Student: The target is a GNAT acetyltransferase domain-containing protein from Pseudomonadota: MTFNYLRPVLFGSTQASGSQTMLTVSRIKTLPDDIEVLSAPANLEGLRFVARLVDEFRSGSNTFSEPGEALFEVRVSGELVAIGGLNVDPYTSSRAVGRVRRTYVHPEHRSRGIGAALIEAIEKHAHGKFDLLRLRTESEAASRFYVRVGFSLVSGDPEVSHVKCLRHP

The starting binder is a nanobody: QVQLVESGGGLVQAGGSLRLSCAASRSTWLILAMGWYRQAPGKQRELVADISLSGSTTYADSVKGRFTIARDNAKNTAYLQMNSLKPEDTAVYYCNAFLYNPVLKHLWGQGTQVTVSS

Structure prediction before any mutation:
Amino acid sequence: MTFNYLRPVLFGSTQASGSQTMLTVSRIKTLPDDIEVLSAPANLEGLRFVARLVDEFRSGSNTFSEPGEALFEVRVSGELVAIGGLNVDPYTSSRAVGRVRRTYVHPEHRSRGIGAALIEAIEKHAHGKFDLLRLRTESEAASRFYVRVGFSLVSGDPEVSHVKCLRHP
Amino acid sequence: QVQLVESGGGLVQAGGSLRLSCAASRSTWLILAMGWYRQAPGKQRELVADISLSGSTTYADSVKGRFTIARDNAKNTAYLQMNSLKPEDTAVYYCNAFLYNPVLKHLWGQGTQVTVSS
């Protein structure tokens, strides 16, 4: 996954706008019918986790349906451009730890604020449900993106590269 | 045991400035975030500002453009510069910190009074 610095100028509201590109971030309970729009370019980049997302969702082994979990899609003018989810972190026994999972932005839509909008939606959903978000990425571009949106790089656990504490009112 | 030591409060006239400091004692715990909440008499405690280890900041709408949070990671210290103070900013300000090792701890300082006279 390649993320560069994101610019919010392309991020619209979650409601329709008659004057610009319409960007929507929506929680979904089923996979999009057009998920191949993302899995095909992911395969070309050598990334297997979109295929794993699809396989696990269809088999029922991960449907993002435990309390606090969610899966989100992002569309620009109806076109699917990103997907990403939130699981209870399977690498710890604490249910107060969530894990950002299966985040992918279509290559042609990177560096346009879409990844930040997706992470914002995930964090908004996670508030009040988790105290800490964790993730792992080996991509330096993804690492820079997660740092930019407020995650901290950590070491000492092979299953965790970045963490973010969630603020409570 | 990590402790937070706060300083910088006091009495100031409306339109004035104050700078709060919060220093964490050294530890093996990673300090993921530092910030301030405030509580006025009879009101709920509310977030004022915080700053992550990477420098990402969050501000309450009521203080945006007037308050600036900064962090010196070498000294484990956060600073809140409060400009253009209003009587509505009068409160006890509590430093907080989120520590990670891989258990998350949330620590609070003792609080410091900020009073803004009209």

How does it sit on the target?

Tutor: It has no reliably predicted placement. All structures and outcomes here are computed rather than measured, so any effect on binding may be mistaken. We number residues sequentially along each chain, not by an antibody scheme, and compare each mutant with the baseline, the best design so far.

Student: What does S56T do in the binder's CDR2?

Tutor: The calculation treats it as about neutral. Threonine keeps the hydroxyl and adds a methyl, but neither version settles into a dependable pose. We keep Ser56.

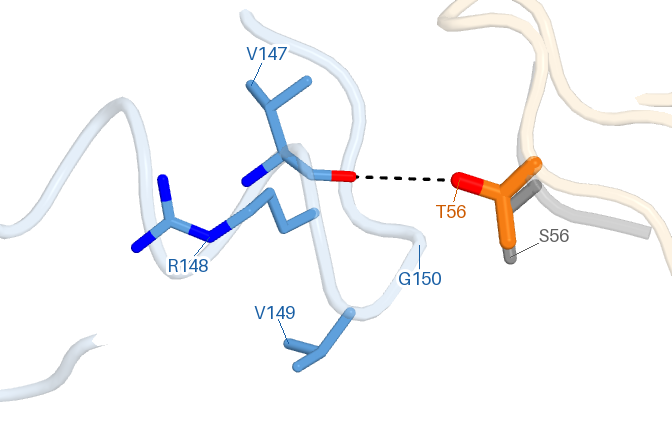
S56T near target Val147, Arg148, Val149 and Gly150, with the old side chain gray, the new one orange and target residues blue, as in every close-up. Each close-up shows one of several predicted models, with close polar atoms joined by dashes; the text goes by what most predictions agree on, which may be fewer bonds.

Student: And A33M/F98L, in CDR1 and CDR3?

Tutor: That pair is disfavored by the calculation. It lengthens one side chain and removes an aromatic ring from the other. With the placement uncertain before and after, contacts cannot explain the result, and neither mutation can be singled out. Both are dropped.

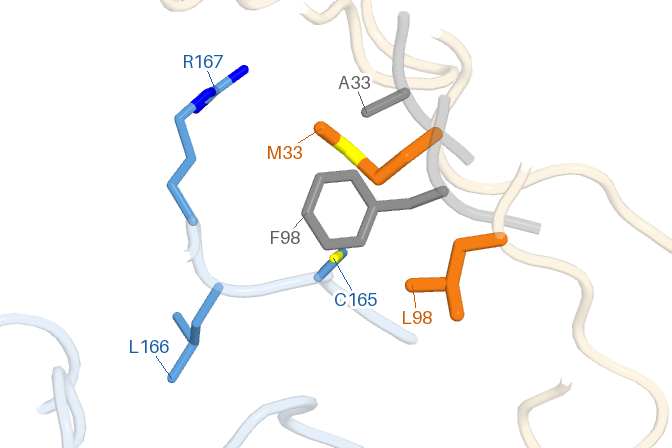
A33M/F98L with target Cys165, Leu166 and Arg167.

Student: What about P102G in CDR3?

Tutor: The calculation favors it, and it becomes the baseline. A credible pose now appears, in which Gly102 only grazes the target's Arg134. Proline restricts the backbone while glycine frees it, so the gain probably comes from the shape the loop can adopt.

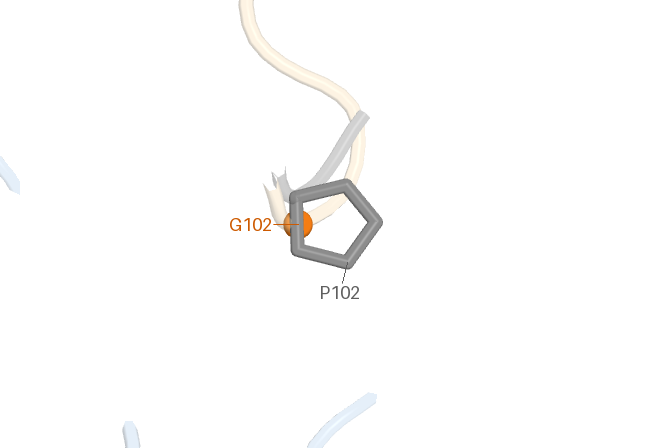
P102G, with no target residue close enough to draw.

Student: How does S52M/L53D fare in CDR2?

Tutor: It is favored too, and both mutations carry forward. Ser52 only brushed the target's Gly150, whereas the longer Met52 packs against Lys164. Leu53 hardly reached the target's Ser152, while Asp53 rests against it and forms a hydrogen bond, a natural pairing of carboxylate and hydroxyl. Elsewhere, the binder's Thr58 gains a hydrogen bond to target Arg167, and the binder's Phe98 loses its packing on that arginine. Either mutation, or both, could account for the gain.

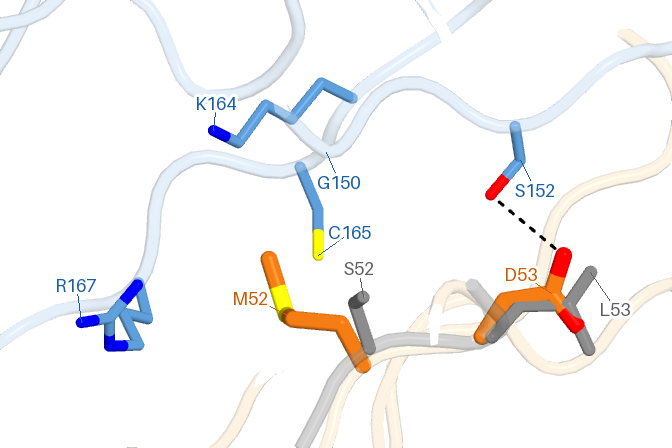
S52M/L53D with target Gly150, Ser152, Lys164, Cys165 and Arg167.

Student: What happens next door with S54I?

Tutor: The prediction is essentially unchanged. Ser54 lightly touches the target's Val147 and Gly150, and isoleucine packs on Gly150. Extra nonpolar bulk against a glycine apparently adds little, so Ser54 stays.

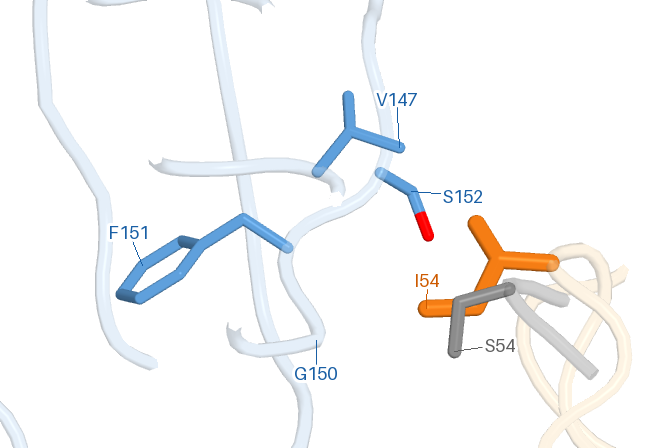
S54I with target Val147, Gly150, Phe151 and Ser152.

Student: What of L32I/Y100D, in CDR1 and CDR3?

Tutor: It is strongly disfavored and is discarded. In the baseline, Leu32 packs on the target's Val163 and Cys165, and Tyr100 on Leu132, Val154 and Val163. These form a hydrophobic patch, mostly on strands. The mutant has no dependable pose. Putting a charge against that patch is a plausible cause, but the altered branching at 32 could also matter.

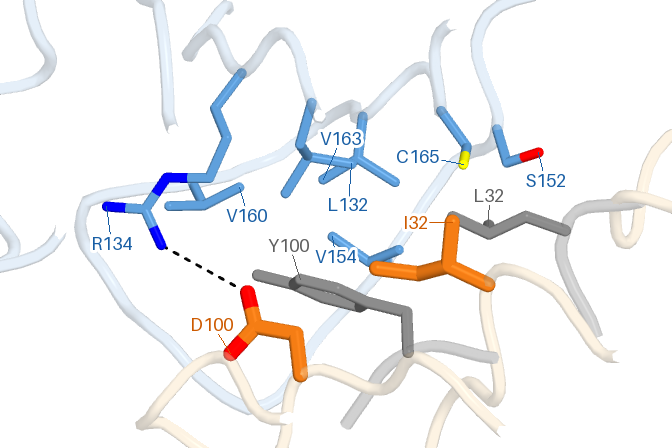
L32I/Y100D with target Leu132, Arg134, Ser152, Val154, Val160, Val163 and Cys165.

Student: And Y100I on its own?

Tutor: The calculation disfavors it heavily. Tyrosine's packing on the three target residues gives way to an uncertain placement. Isoleucine is hydrophobic but shorter and branched, which suggests that a greasy side chain is not enough.

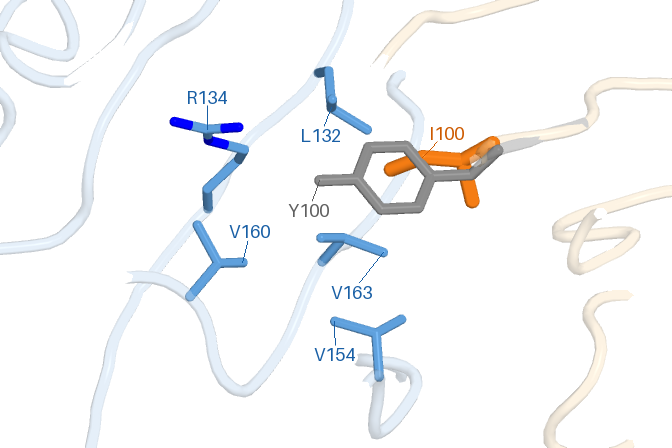
Y100I laid onto the earlier design's pose, with target Leu132, Arg134, Val154, Val160 and Val163.

Student: How about Y100F?

Tutor: This is also strongly disfavored, and the pose is again unreliable. Phenylalanine keeps the ring and lacks only the hydroxyl, so that group seems to matter. Yet Tyr100 shows only packing in the baseline, with no hydrogen bond, and the contacts do not explain so large a loss.

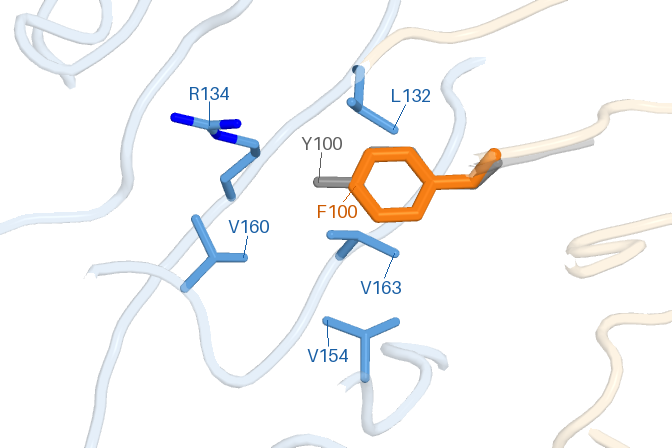
Y100F with target Leu132, Arg134, Val154, Val160 and Val163.

Student: What does Y100S give?

Tutor: A mutant that the calculation disfavors by a wide margin, with no settled placement. Serine has a hydroxyl, but holds it close to the backbone and presumably cannot cover the target's Leu132, Val154 and Val163 as tyrosine does.

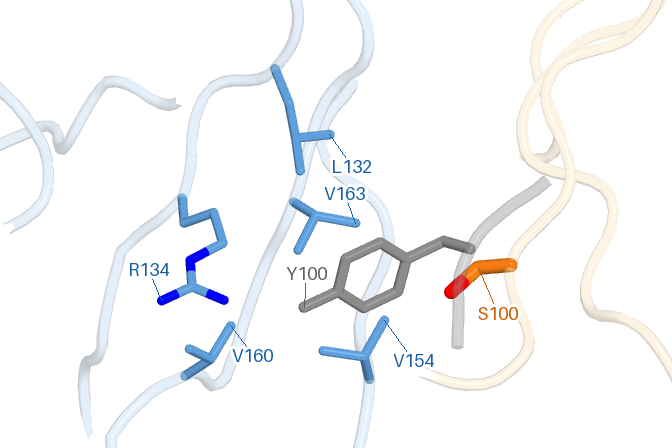
Y100S laid onto the earlier design's pose, with target Leu132, Arg134, Val154, Val160 and Val163.

Student: And the combination M52D/Y100V?

Tutor: It is sharply disfavored. The baseline has Met52 against target Lys164 and Tyr100 on the hydrophobic patch, while the mutant finds no trustworthy pose. Aspartate could in principle pair with a lysine, but the other losses at 100 suggest that valine could cause this result by itself. We learn little about Asp52.

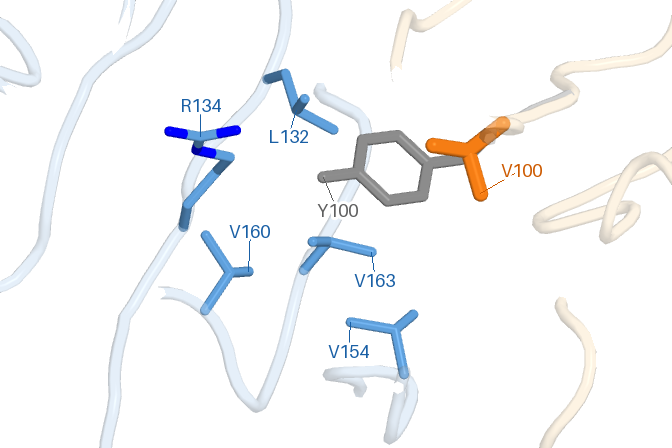
Y100V laid onto the earlier design's pose, with target Leu132, Arg134, Val154, Val160 and Val163.

Student: Where does Y100H land?

Tutor: Far below the baseline, strongly disfavored and without a reliable placement. Histidine offers a ring and polar atoms, but is smaller and less suited to leucine and valine neighbors. Taken together, these mutants suggest a need for tyrosine's particular combination of reach, flat surface and polar tip. Tyr100 stays.

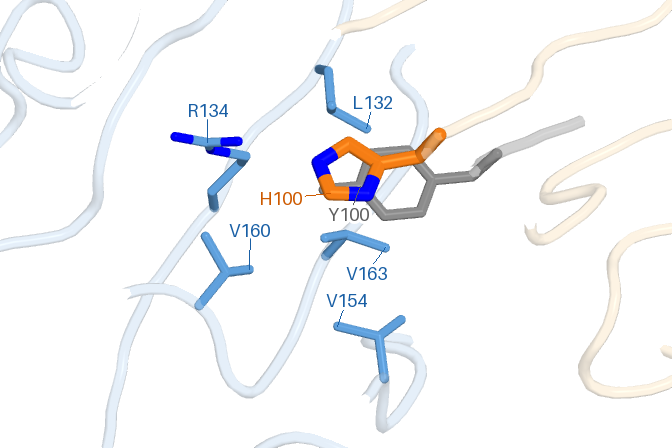
Y100H with target Leu132, Arg134, Val154, Val160 and Val163.

Student: Back in CDR2, what does D53F do?

Tutor: The calculation disfavors it. Asp53 packs and hydrogen-bonds with the target's Ser152, whereas phenylalanine cannot form that bond and makes only glancing contact. Leucine also hardly touched this serine, so a small polar partner seems the better match. We keep Asp53.

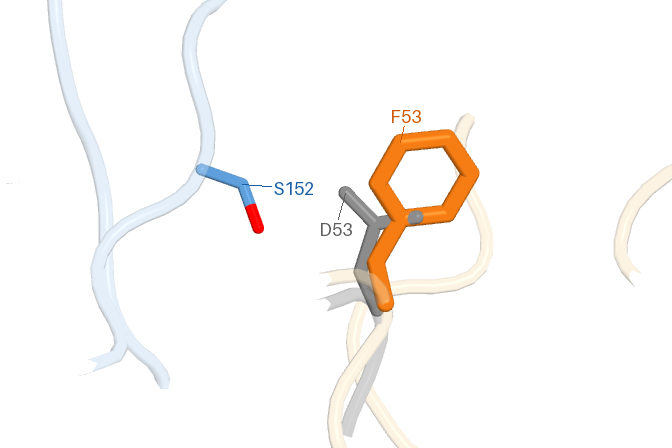
D53F with target Ser152.

Student: And S54N?

Tutor: This one is favored and joins the baseline. Where serine only skimmed the target's Val147 and Gly150, asparagine hydrogen-bonds to the Val147 backbone. Since isoleucine changed little, the benefit may lie in a polar group with longer reach. Contacts with target Arg167 also shift: the binder's Phe98 packs on it again, and Thr58 loses its hydrogen bond.

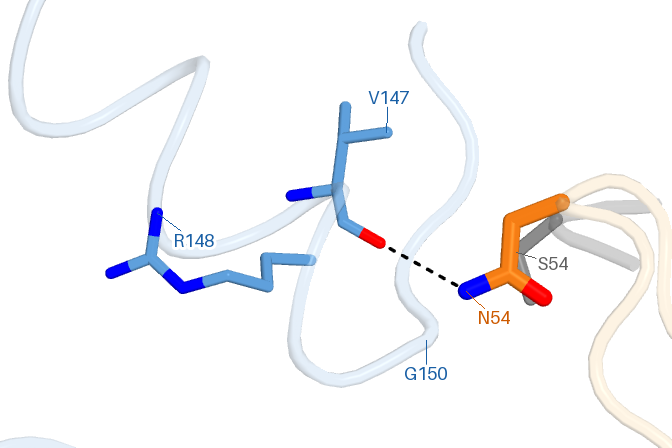
S54N with target Val147, Arg148 and Gly150.

Student: What is the effect of L32D in CDR1?

Tutor: It is heavily disfavored by the calculation, so Leu32 remains. Leucine lies against the target's Val163 and Cys165, and with aspartate the pose becomes uncertain. Shielding a carboxylate from water against nonpolar side chains is costly, which is a likely reason.

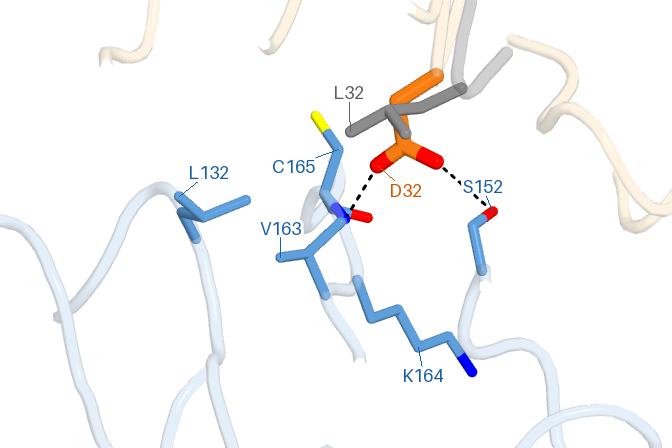
L32D with target Leu132, Ser152, Val163, Lys164 and Cys165.

Student: How does G102E compare?

Tutor: It is disfavored, and Gly102 is retained. Like glycine, glutamate only grazes the target's Arg134, and no salt bridge forms despite the opposite charges. Meanwhile the binder's framework Tyr37 loses a hydrogen bond to the backbone of target His168, and Asp53 stops packing on target Ser152. Glycine's advantage over both proline and glutamate fits a need for backbone freedom here.

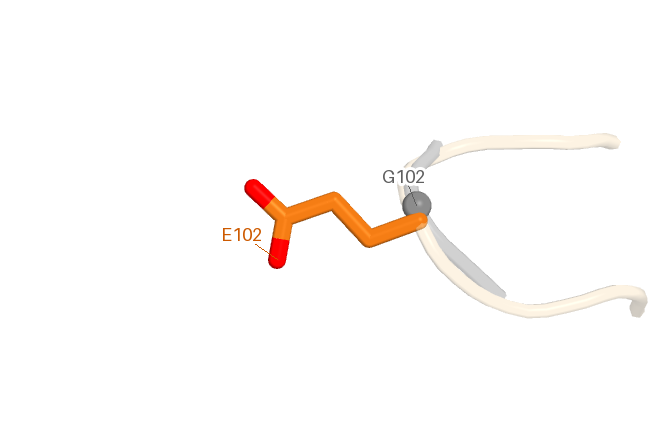
G102E, with no target residue near enough to be shown.

Student: What about N96F in CDR3?

Tutor: The calculation disfavors it, although neither side chain touches the target consistently. The contacts change elsewhere. The binder's Met52 and Thr58 now pack on target Arg167, and Thr58 hydrogen-bonds to it. However, the backbone hydrogen bonds from Tyr37 to target His168 and from Asn54 to target Val147 disappear, as does Asp53's packing on Ser152. The bulky ring may be shifting how the binder sits. Asn96 stays.

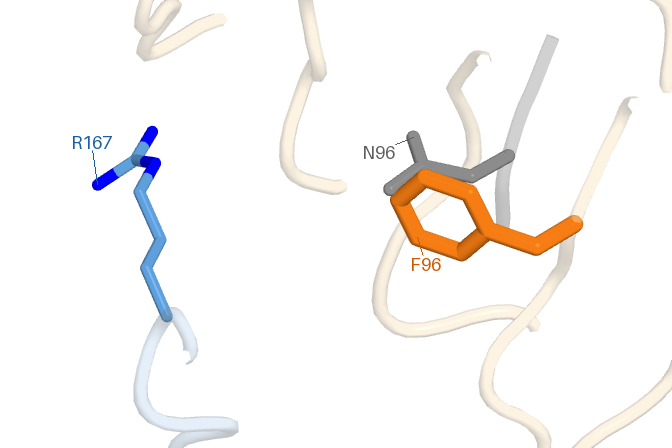
N96F with target Arg167.

Student: And L104Y, also in CDR3?

Tutor: It is favored by the calculation and becomes the baseline. Leu104 packs on the target's Asp131 and Leu132. Tyrosine keeps both contacts, extends to Val97 and hydrogen-bonds to Asp131, so a ring with a hydroxyl appears to suit this mix of nonpolar and acidic neighbors. The binder also gains packing from Leu47 on target Pro169, Met52 on Cys165 and Phe98 on Asp131. It gives up Asp53's packing on Ser152 and Asn54's hydrogen bond to Val147.

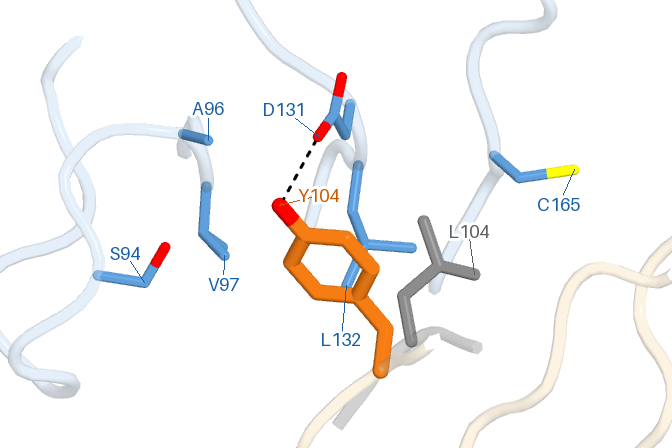
L104Y with target Ser94, Ala96, Val97, Asp131, Leu132 and Cys165.

Student: Which design is best overall?

Tutor: The one carrying S52M/L53D/S54N/P102G/L104Y, which is strongly favored over the start and has a confidently predicted interface: QVQLVESGGGLVQAGGSLRLSCAASRSTWLILAMGWYRQAPGKQRELVADIMDNGSTTYADSVKGRFTIARDNAKNTAYLQMNSLKPEDTAVYYCNAFLYNGVYKHLWGQGTQVTVSS

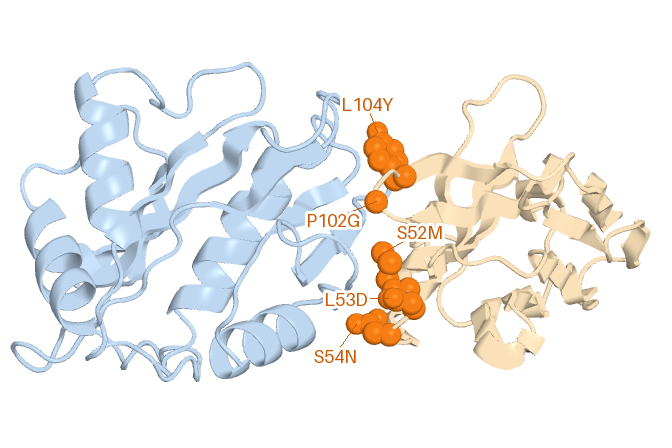
The whole final complex, with the target pale blue, the binder pale orange and side chains that differ from the start as orange spheres.

Student: So what does this target want from a binder?

Tutor: Above all, the predictions favor covering its hydrophobic patch with large nonpolar and aromatic side chains. The binder's Tyr100 lies on target Leu132, Arg134, Val154 and Val163, and Leu32 on Val163 and Cys165. Phe98 and Met52 also pack on Cys165, while Phe98 and Tyr104 cover Asp131 and Leu132, with Tyr104 reaching Val97.

Around that patch, they favor matched polar partners. The binder's Tyr104 hydrogen-bonds to target Asp131, and Asp53 to Ser152. The target's Arg167 takes a salt bridge from Asp50, a hydrogen bond from Asn96 and packing from Ala33. From the framework, Tyr37 bonds to the target's His168 backbone and Leu47 rests on Pro169. Glycine is preferred at binder position 102, probably for loop shape, and asparagine at 54, although its hydrogen bond does not persist in the final model.

The predictions argue most strongly against replacing Tyr100, even with phenylalanine, or putting aspartate at 32. They also disfavor phenylalanine at 53 or 96, and proline or glutamate at 102.